# Nanobody variants against 5-carboxymethyl-2-hydroxymuconate delta isomerase

The target is 5-carboxymethyl-2-hydroxymuconate delta isomerase from Streptomycetaceae.

Target sequence: MPHITVDYSPQLADAFDRPGFVRELHPLVREWVASRGVCKTFFRPAAETWVDASDGQLVAFVHIAIGLLPGRPEGLKARLSEEVLRLLDKHLRPVLGREVVRSAEVRDLTASYRLRTGW

Starting nanobody, numbered sequentially along the chain: EVQLVESGGGVVQPGRSLRLSCAASGFAVRDYYMHWVRQAPGKGLEWIGNIYPSGRTNYNPSLKSLVTISRDDSTNTLYLQMNSLRAEDTAIYYCARGRPGSASPDVEYFEYWGKGTLVTVSS

Co-folded model of the target and the binder:
């Protein structure tokens, strides 16, 4: 039941192919962690950004958090984070004069997690 | 505390055999469905097979002729025997404990995993 959030600087909207990224991200995550559940991704443009001492005009960010059912080894989760960053770089066009800080992490969903599908 | 520790990995030549071990603590392996799972470089998880509390085994059909799962209840240890190794068998190999009462090969629901042991098949 992957639950994915993508926080990003809104200045990246033109450079970030979010539909293309999701199209490859969902199969990647499902295969990597052998998940048969619904894979969900939420793109959240940040209302206000600061990166170090910058207000985000010259430095932007993308952070990807992947929530999984618990139990998988830390090494497997770390390698998934690296693959997700590699995929992100494929769908994020470089912008001259702008640094983009990119990060990814994998988290265990809590034992209270529940999912319902359909109506 | 539940722990699983795999061992026996290393570099082996194609065509050789290798036996992996999984030392369990904090529970008795005979009481649970125990599984072997692997991950090849750049690939997803692949379920190899399991052993039932009864001692019955089930295998991934694609690997069935190449692998044998066994356990030694007196040493609380799970084993994976692999024969006729090929380059595509290069992977990190994990042992895992399934949910109580479930033989399901659905790795998404395995509660406890070892850290894995690396097997490299190369000439």
């Amino acid at each position: 039941m992957p639950h994915i959030t993508v926080d990003y600087s809104p200045q990246l909207a033109d450079a970030f192919d979010r539909p293309g990224f999701v199209r490859e991200l969902h199969p990647l995550v499902r295969e990597w962690v052998a998940s048969r559940g619904v894979c969900k991704t939420f793109f959240r443009p940040a209302a206000e950004t600061w990166v170090d001492a910058s207000d985000g005009q010259l430095v932007a960010f993308v952070h990807i958090a992947i929530g999984l059912l618990p139990g998988r080894p830390e090494g497997l989760k770390a390698r998934l984070s690296e693959e997700v960053l590699r995929l992100l770089d494929k769908h994020l066009r470089p912008v001259l004069g702008r640094e983009v800080v990119r990060s990814a992490e994998v988290r265990d969903l809590t034992a209270s997690y529940r999912l319902r599908t359909g109506w | 505390e539940v722990q699983l520790v795999e061992s026996g990995g290393g570099v082996v030549q194609p065509g050789r055999s290798l036996r992996l071990s999984c030392a369990a603590s904090g529970f008795a392996v005979r009481d649970y469905y125990m599984h072997w799972v692997r991950q090849a470089p750049g690939k997803g998880l692949e379920w190899i097979g399991n052993i039932y509390p009864s001692g019955r085994t089930n295998y991934n059909p694609s690997l069935k002729s190449l692998v044998t799962i066994s356990r030694d209840d007196s040493t609380n240890t799970l084993y994976l025997q692999m024969n006729s190794l090929r380059a595509e068998d290069t992977a990190i190999y994990y042992c895992a404990r399934g949910r109580p009462g479930s033989a399901s090969p659905d790795v998404e629901y395995f509660e406890y995993w070892g850290k894995g042991t690396l097997v490299t098949v190369s000439s």

All structures and binding outcomes described here are computational predictions, not measurements.

## Round 1: E108W + Y109W

Placing two tryptophans in the binder's CDR3, E108W + Y109W, is predicted to weaken binding greatly. In the starting design, E108 hydrogen-bonds to target S35 and the backbone of target M1 and R36, and lies against target L69 and R72. Binder Y109 also rests on L69. The variant cannot be placed reliably, so its contacts are unknown. Losing the acid's hydrogen bonds is a plausible cause, but the two changes are not separated.

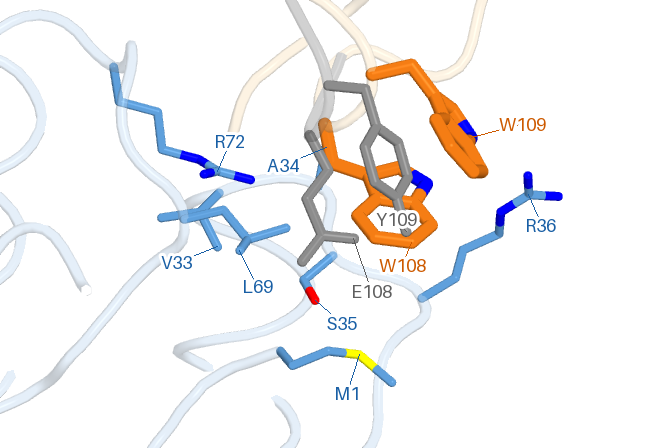
E108W + Y109W, with old side chains in gray, new ones in orange and target residues, including M1, S35, R36, L69 and R72, in blue. In every panel, a dashed line is a polar contact in that particular model; a bond that most other predictions lack is treated as absent in the text.

## Round 2: Y33F + V107I

Y33F + V107I gives a much poorer predicted binder than the starting design. Binder Y33, in CDR1, has no consistent contact with the target, while V107, in CDR3, sits against target A34. Removing a hydroxyl and adding a methylene look conservative, yet the model finds no dependable binding mode. The contacts do not show which change is responsible.

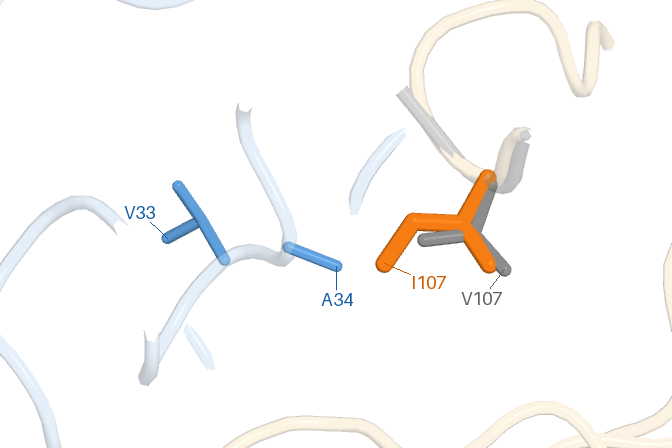
V107I beside target V33 and A34, with the variant superimposed on the earlier design's pose.

## Round 3: D106T + E108R

With D106T + E108R, the nanobody is far less likely to bind, by the model, and the starting design remains the running best. Binder D106 only grazes target A34 and R36, whereas E108 is hydrogen-bonded close to target R36 and R72. The variant has no reliable placement. Removing two acids and adding a positive charge near two target arginines could well be repulsive.

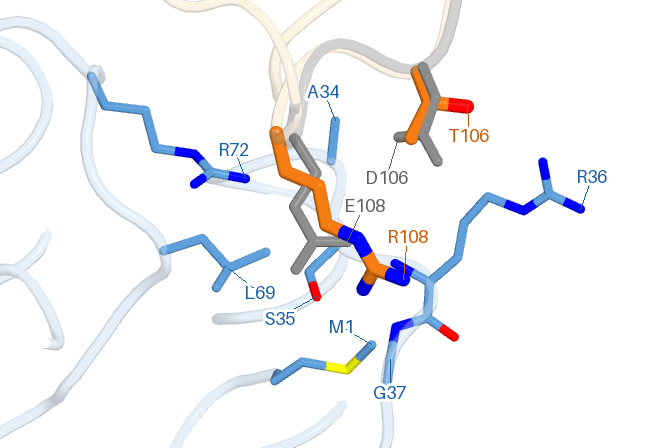
D106T + E108R overlaid on the earlier design's pose, near target M1, S35, R36, L69 and R72.

## Round 4: V107L

The single change V107L is predicted to boost binding, and the variant becomes the running best. Leucine rests against target A34 just as valine does, so no new contact accounts for the gain. Its longer side chain, branched farther from the backbone, may fit more comfortably over the small alanine.

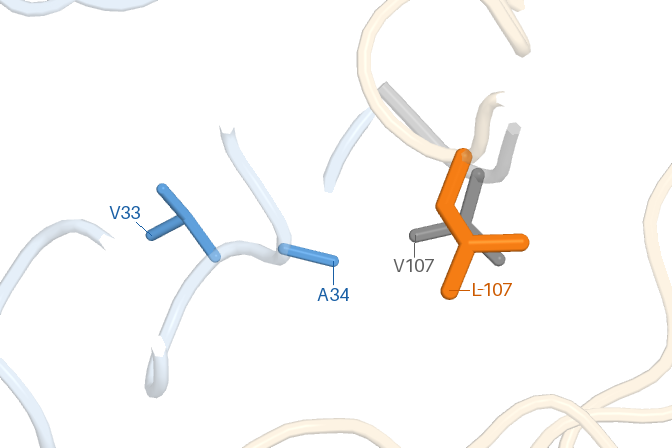
V107L next to target V33 and A34.

## Round 5: Y33F + E111D

Adding Y33F + E111D to the V107L design is expected to make a much weaker binder. Binder Y33 makes no stable target contact, and E111 merely brushes target P70 and G71, so the contacts do not explain why the variant cannot be positioned with confidence. Y33F is shared with round 2, which raises the possibility that its hydroxyl supports the nanobody's own structure, but neither round tests it alone.

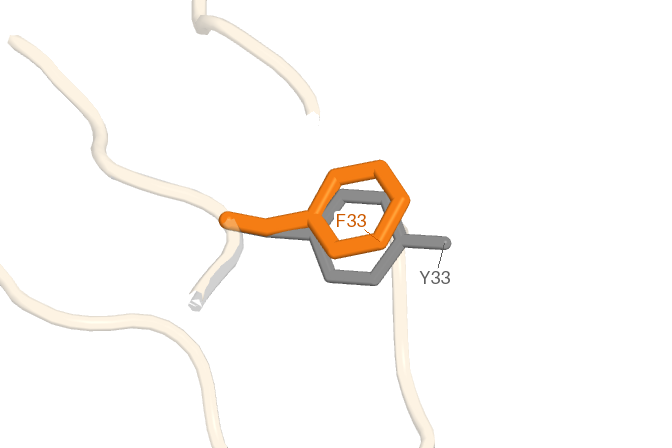
Y33F superimposed on the earlier design's pose, with no target residue near enough to draw.

## Round 6: L107M + E108D

L107M + E108D is predicted to strengthen binding greatly, and both changes are carried forward in the new running best. M107 keeps the contact with target A34. D108 retains the glutamate's hydrogen bond to target S35 and its packing against S35 and L69, but bonds to the target backbone at R36 instead of M1. It also forms a salt bridge with target R72, where E108 offers a hydrogen bond from its backbone.

Elsewhere, binder L45 gains a backbone-to-backbone hydrogen bond with target W32, and binder D106 settles against target R36. The shorter acid may place its charge better and let the surfaces close, although the credit cannot be divided between the two changes.

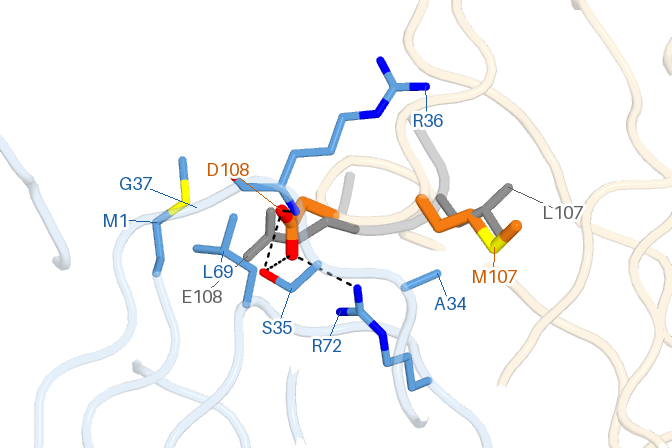
L107M + E108D among target M1, A34, S35, R36, L69 and R72.

## Round 7: P105F + Y109G

The P105F + Y109G variant is a poorer predicted binder than the running best. F105 lies against target R36, which the proline scarcely reaches, but G109 gives up the tyrosine's contact with target L69. The hydrogen bond to the R36 backbone passes from binder D108 to D106, and the M107 backbone bonds to that of target A34. The lost ring and the added flexibility of glycine may outweigh these new contacts.

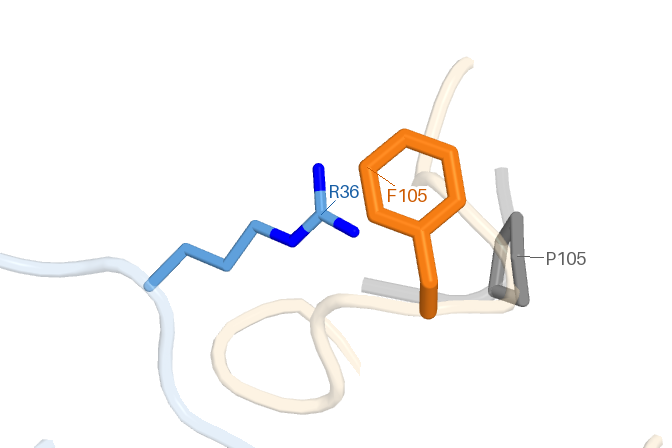
P105F beside target R36, with the old binder superimposed on the new pose.

## Round 8: D108Y

On its own, D108Y is predicted to diminish binding sharply. The tyrosine touches target M1, V33, S35, L69 and R72, hydrogen-bonds to the M1 and L69 backbone, and bonds to R72 through its own backbone. However, the aspartate's salt bridge and its hydrogen bonds to S35 and R36 disappear. Binder L45 now rests against target W32 without their backbone bond, and binder D106 leaves R36. Broader packing appears to be a poor substitute for a compact, well-placed charge.

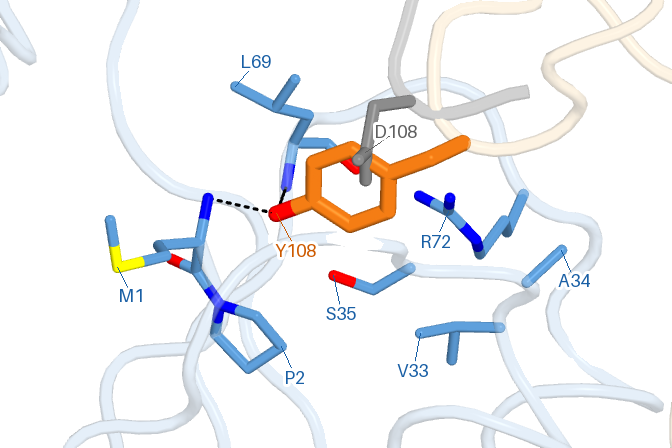
D108Y surrounded by target M1, V33, S35, L69 and R72.

## Round 9: Y109K

Y109K leaves the nanobody less likely to bind, by the model. The tyrosine lies against target L69, whereas the lysine finds no lasting partner. As with glycine in round 7, the result suggests that covering this hydrophobic leucine is useful, and here the change at position 109 is isolated.

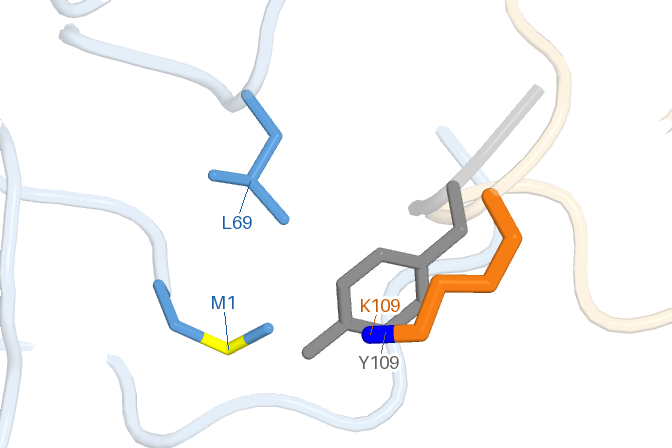
Y109K near target M1 and L69.

## Round 10: D108N + Y109F

A much weaker binder is expected from D108N + Y109F. The model cannot settle on a placement for this variant. Asparagine is about the size of aspartate but lacks the charge needed for the salt bridge with target R72, while phenylalanine retains a ring that could cover target L69. The lost charge is therefore the likelier cause, though a role for the tyrosine hydroxyl is not excluded.

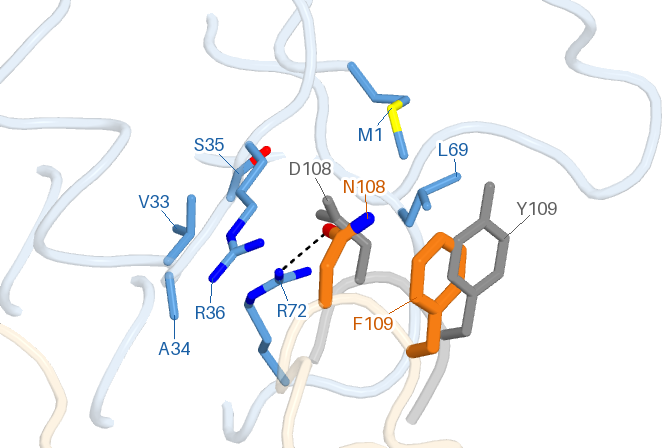
D108N + Y109F with target M1, S35, R36, L69 and R72.

## Round 11: D106Y + D108Y

Together, D106Y + D108Y are predicted to weaken binding substantially. Y106 keeps the contact with target R36 and adds a hydrogen bond to its backbone and packing against target S35. Y108 makes the same contacts as in round 8, again without the salt bridge, and binder L45 again loses its backbone bond to target W32. The extra contacts at position 106 do not appear to compensate.

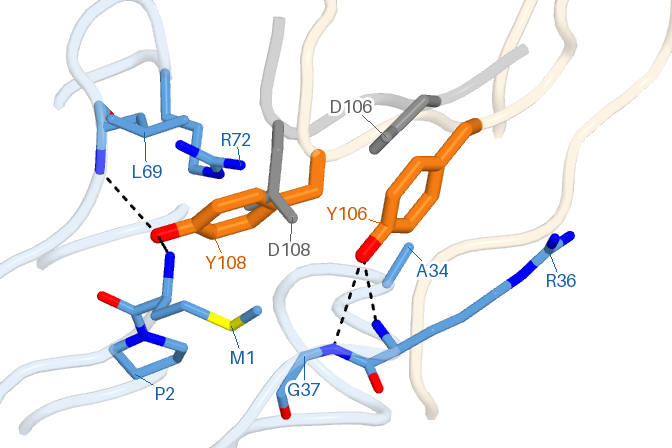
D106Y + D108Y alongside target M1, A34, R36, L69 and R72.

## Round 12: F110Q

F110Q yields a poorer predicted binder. Both side chains only skim target P70 and G71, so direct contact does not explain the result. Binder L45 and P105 gain packing against target W32 and R36, respectively, and the hydrogen bond to the R36 backbone moves from binder D108 to D106, as in round 7. The phenylalanine may help hold CDR3 in shape.

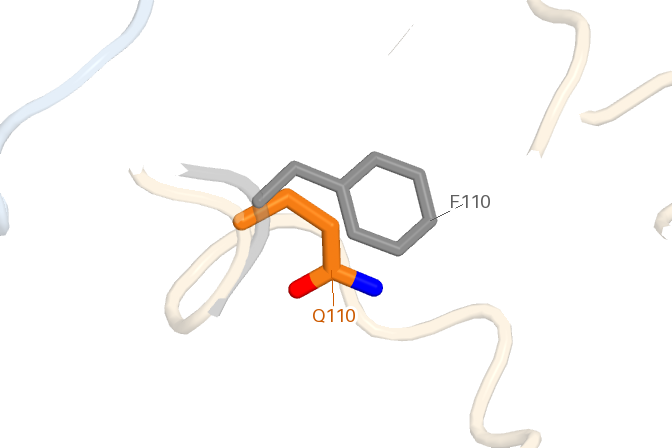
F110Q, with no target residue within drawing distance.

## Round 13: P105Q + D108W

By the model, P105Q + D108W makes binding far less likely. Binder P105 has only a glancing contact with target R36, whereas D108 supplies hydrogen bonds and the salt bridge with target R72. No trustworthy complex emerges for the variant. Given round 8, replacing the aspartate with a large neutral ring is the more probable cause.

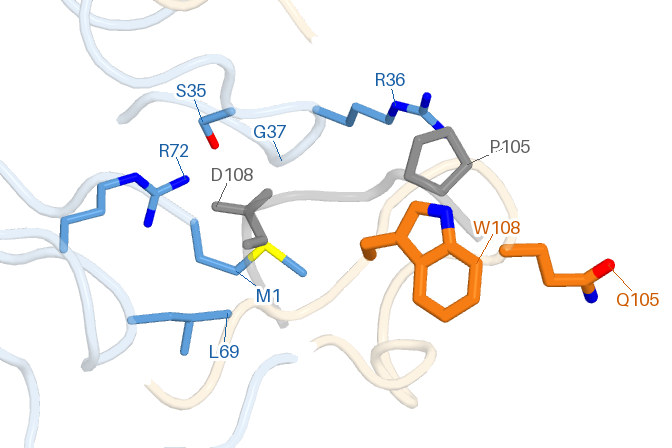
P105Q + D108W overlaid on the earlier design's pose, near target M1, S35, R36, L69 and R72.

## Round 14: D106Y + E111P

The pair D106Y + E111P is predicted to diminish binding. Y106 rests against target R36 as the aspartate does, P111 keeps a faint contact with target G71 but not P70, and binder Y109 gains a contact with target M1. These small shifts explain little. Removing two negative charges near an arginine-bearing surface, or constraining the loop with proline, may be responsible.

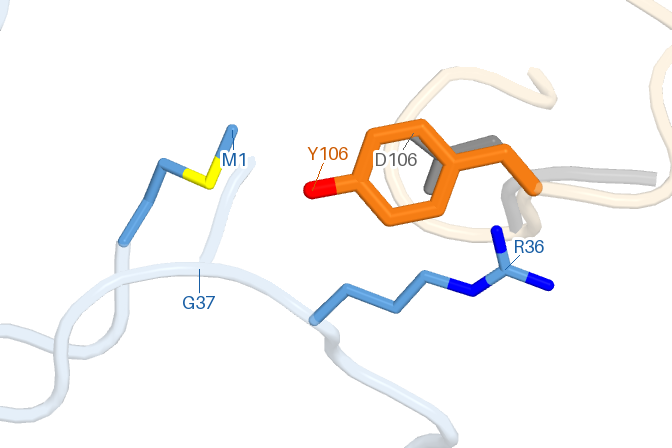
D106Y beside target M1, R36 and G37.

## Round 15: S104A

S104A leaves predicted binding essentially unchanged, and the running best keeps its serine. The slight contact between binder S104 and target R36 disappears, as does the packing of binder D106 against that arginine. Neither contact, nor the serine hydroxyl, seems to contribute much.

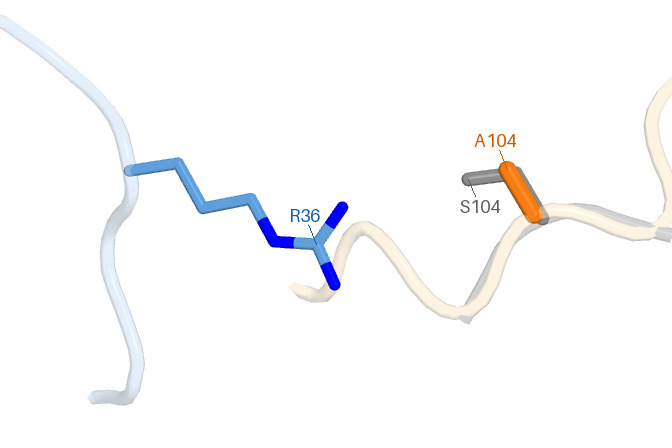
S104A near target R36.

## Round 16: D108W

Tested alone, D108W is expected to give a far weaker binder. The variant has no reliable bound arrangement, and tryptophan cannot reproduce the aspartate's salt bridge with target R72. This change is thus enough to cause a large predicted loss like that of round 13, without P105Q.

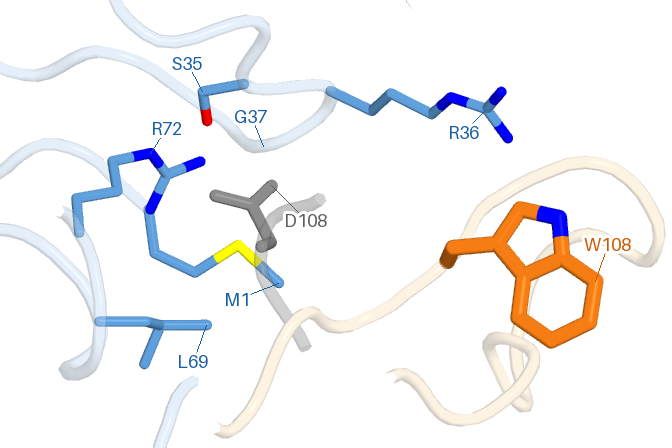
D108W superimposed on the earlier design's pose, with target M1, S35, R36, L69 and R72.

## Round 17: M107Y

M107Y is predicted to weaken binding markedly. The tyrosine still meets target A34, but binder L45 loses its backbone bond to target W32, and binder D106 loses its packing against target R36. Because the latter contact also vanishes harmlessly in round 15, the backbone bond seems the more telling loss. A rigid, bulky ring may hold the surfaces slightly apart.

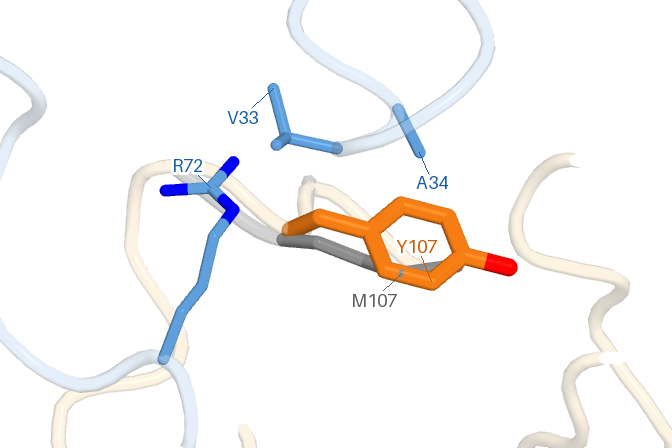
M107Y with target V33, A34 and R72.

## The overall best design

The best design is that of round 6, a far better predicted binder than the start, with a confidently modelled interface. It carries V107M, reached by way of leucine, and E108D.

Final sequence: EVQLVESGGGVVQPGRSLRLSCAASGFAVRDYYMHWVRQAPGKGLEWIGNIYPSGRTNYNPSLKSLVTISRDDSTNTLYLQMNSLRAEDTAIYYCARGRPGSASPDMDYFEYWGKGTLVTVSS

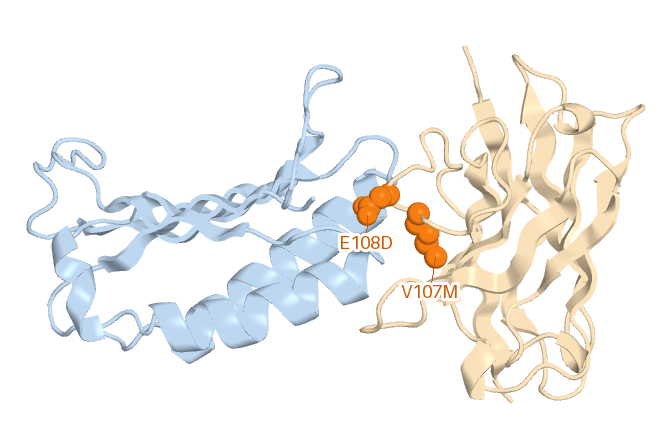
The whole final complex, with the target in pale blue, the binder in pale orange and the V107M + E108D side chains as orange spheres.

## What this target wants from a binder

The predictions favor a short acid at binder position 108, where aspartate pairs with target R72 and hydrogen-bonds to target S35 and the R36 backbone. Every variant lacking an acid there is a much poorer predicted binder, even when it touches more of the target. At position 107, they favor a flexible aliphatic side chain over target A34: leucine improves on valine, methionine accompanies D108 in the best design, and tyrosine is strongly disfavored. At position 109, tyrosine against target L69 is preferred to lysine, and probably to glycine.

The nanobody framework carries much of the remaining modelled interface. Its Q39 and Y94 hydrogen-bond to target R79 and rest against target W32 and P73, respectively. Binder L45 pairs its backbone with target E31 and W32 and contacts target V33, A34 and L76, while binder W113 covers target G71, R72 and P73. These polar and hydrophobic contacts persist from the starting design with a few additions, though no round tests alternatives.

Around this core, S104 tolerates alanine, but F110 is best kept despite its minimal contact. Binder Y33 and E111 also merit caution, although they change only alongside other residues. Above all, the predictions favor keeping the negative charge at position 108 and avoiding aromatic bulk at positions 107 and 108.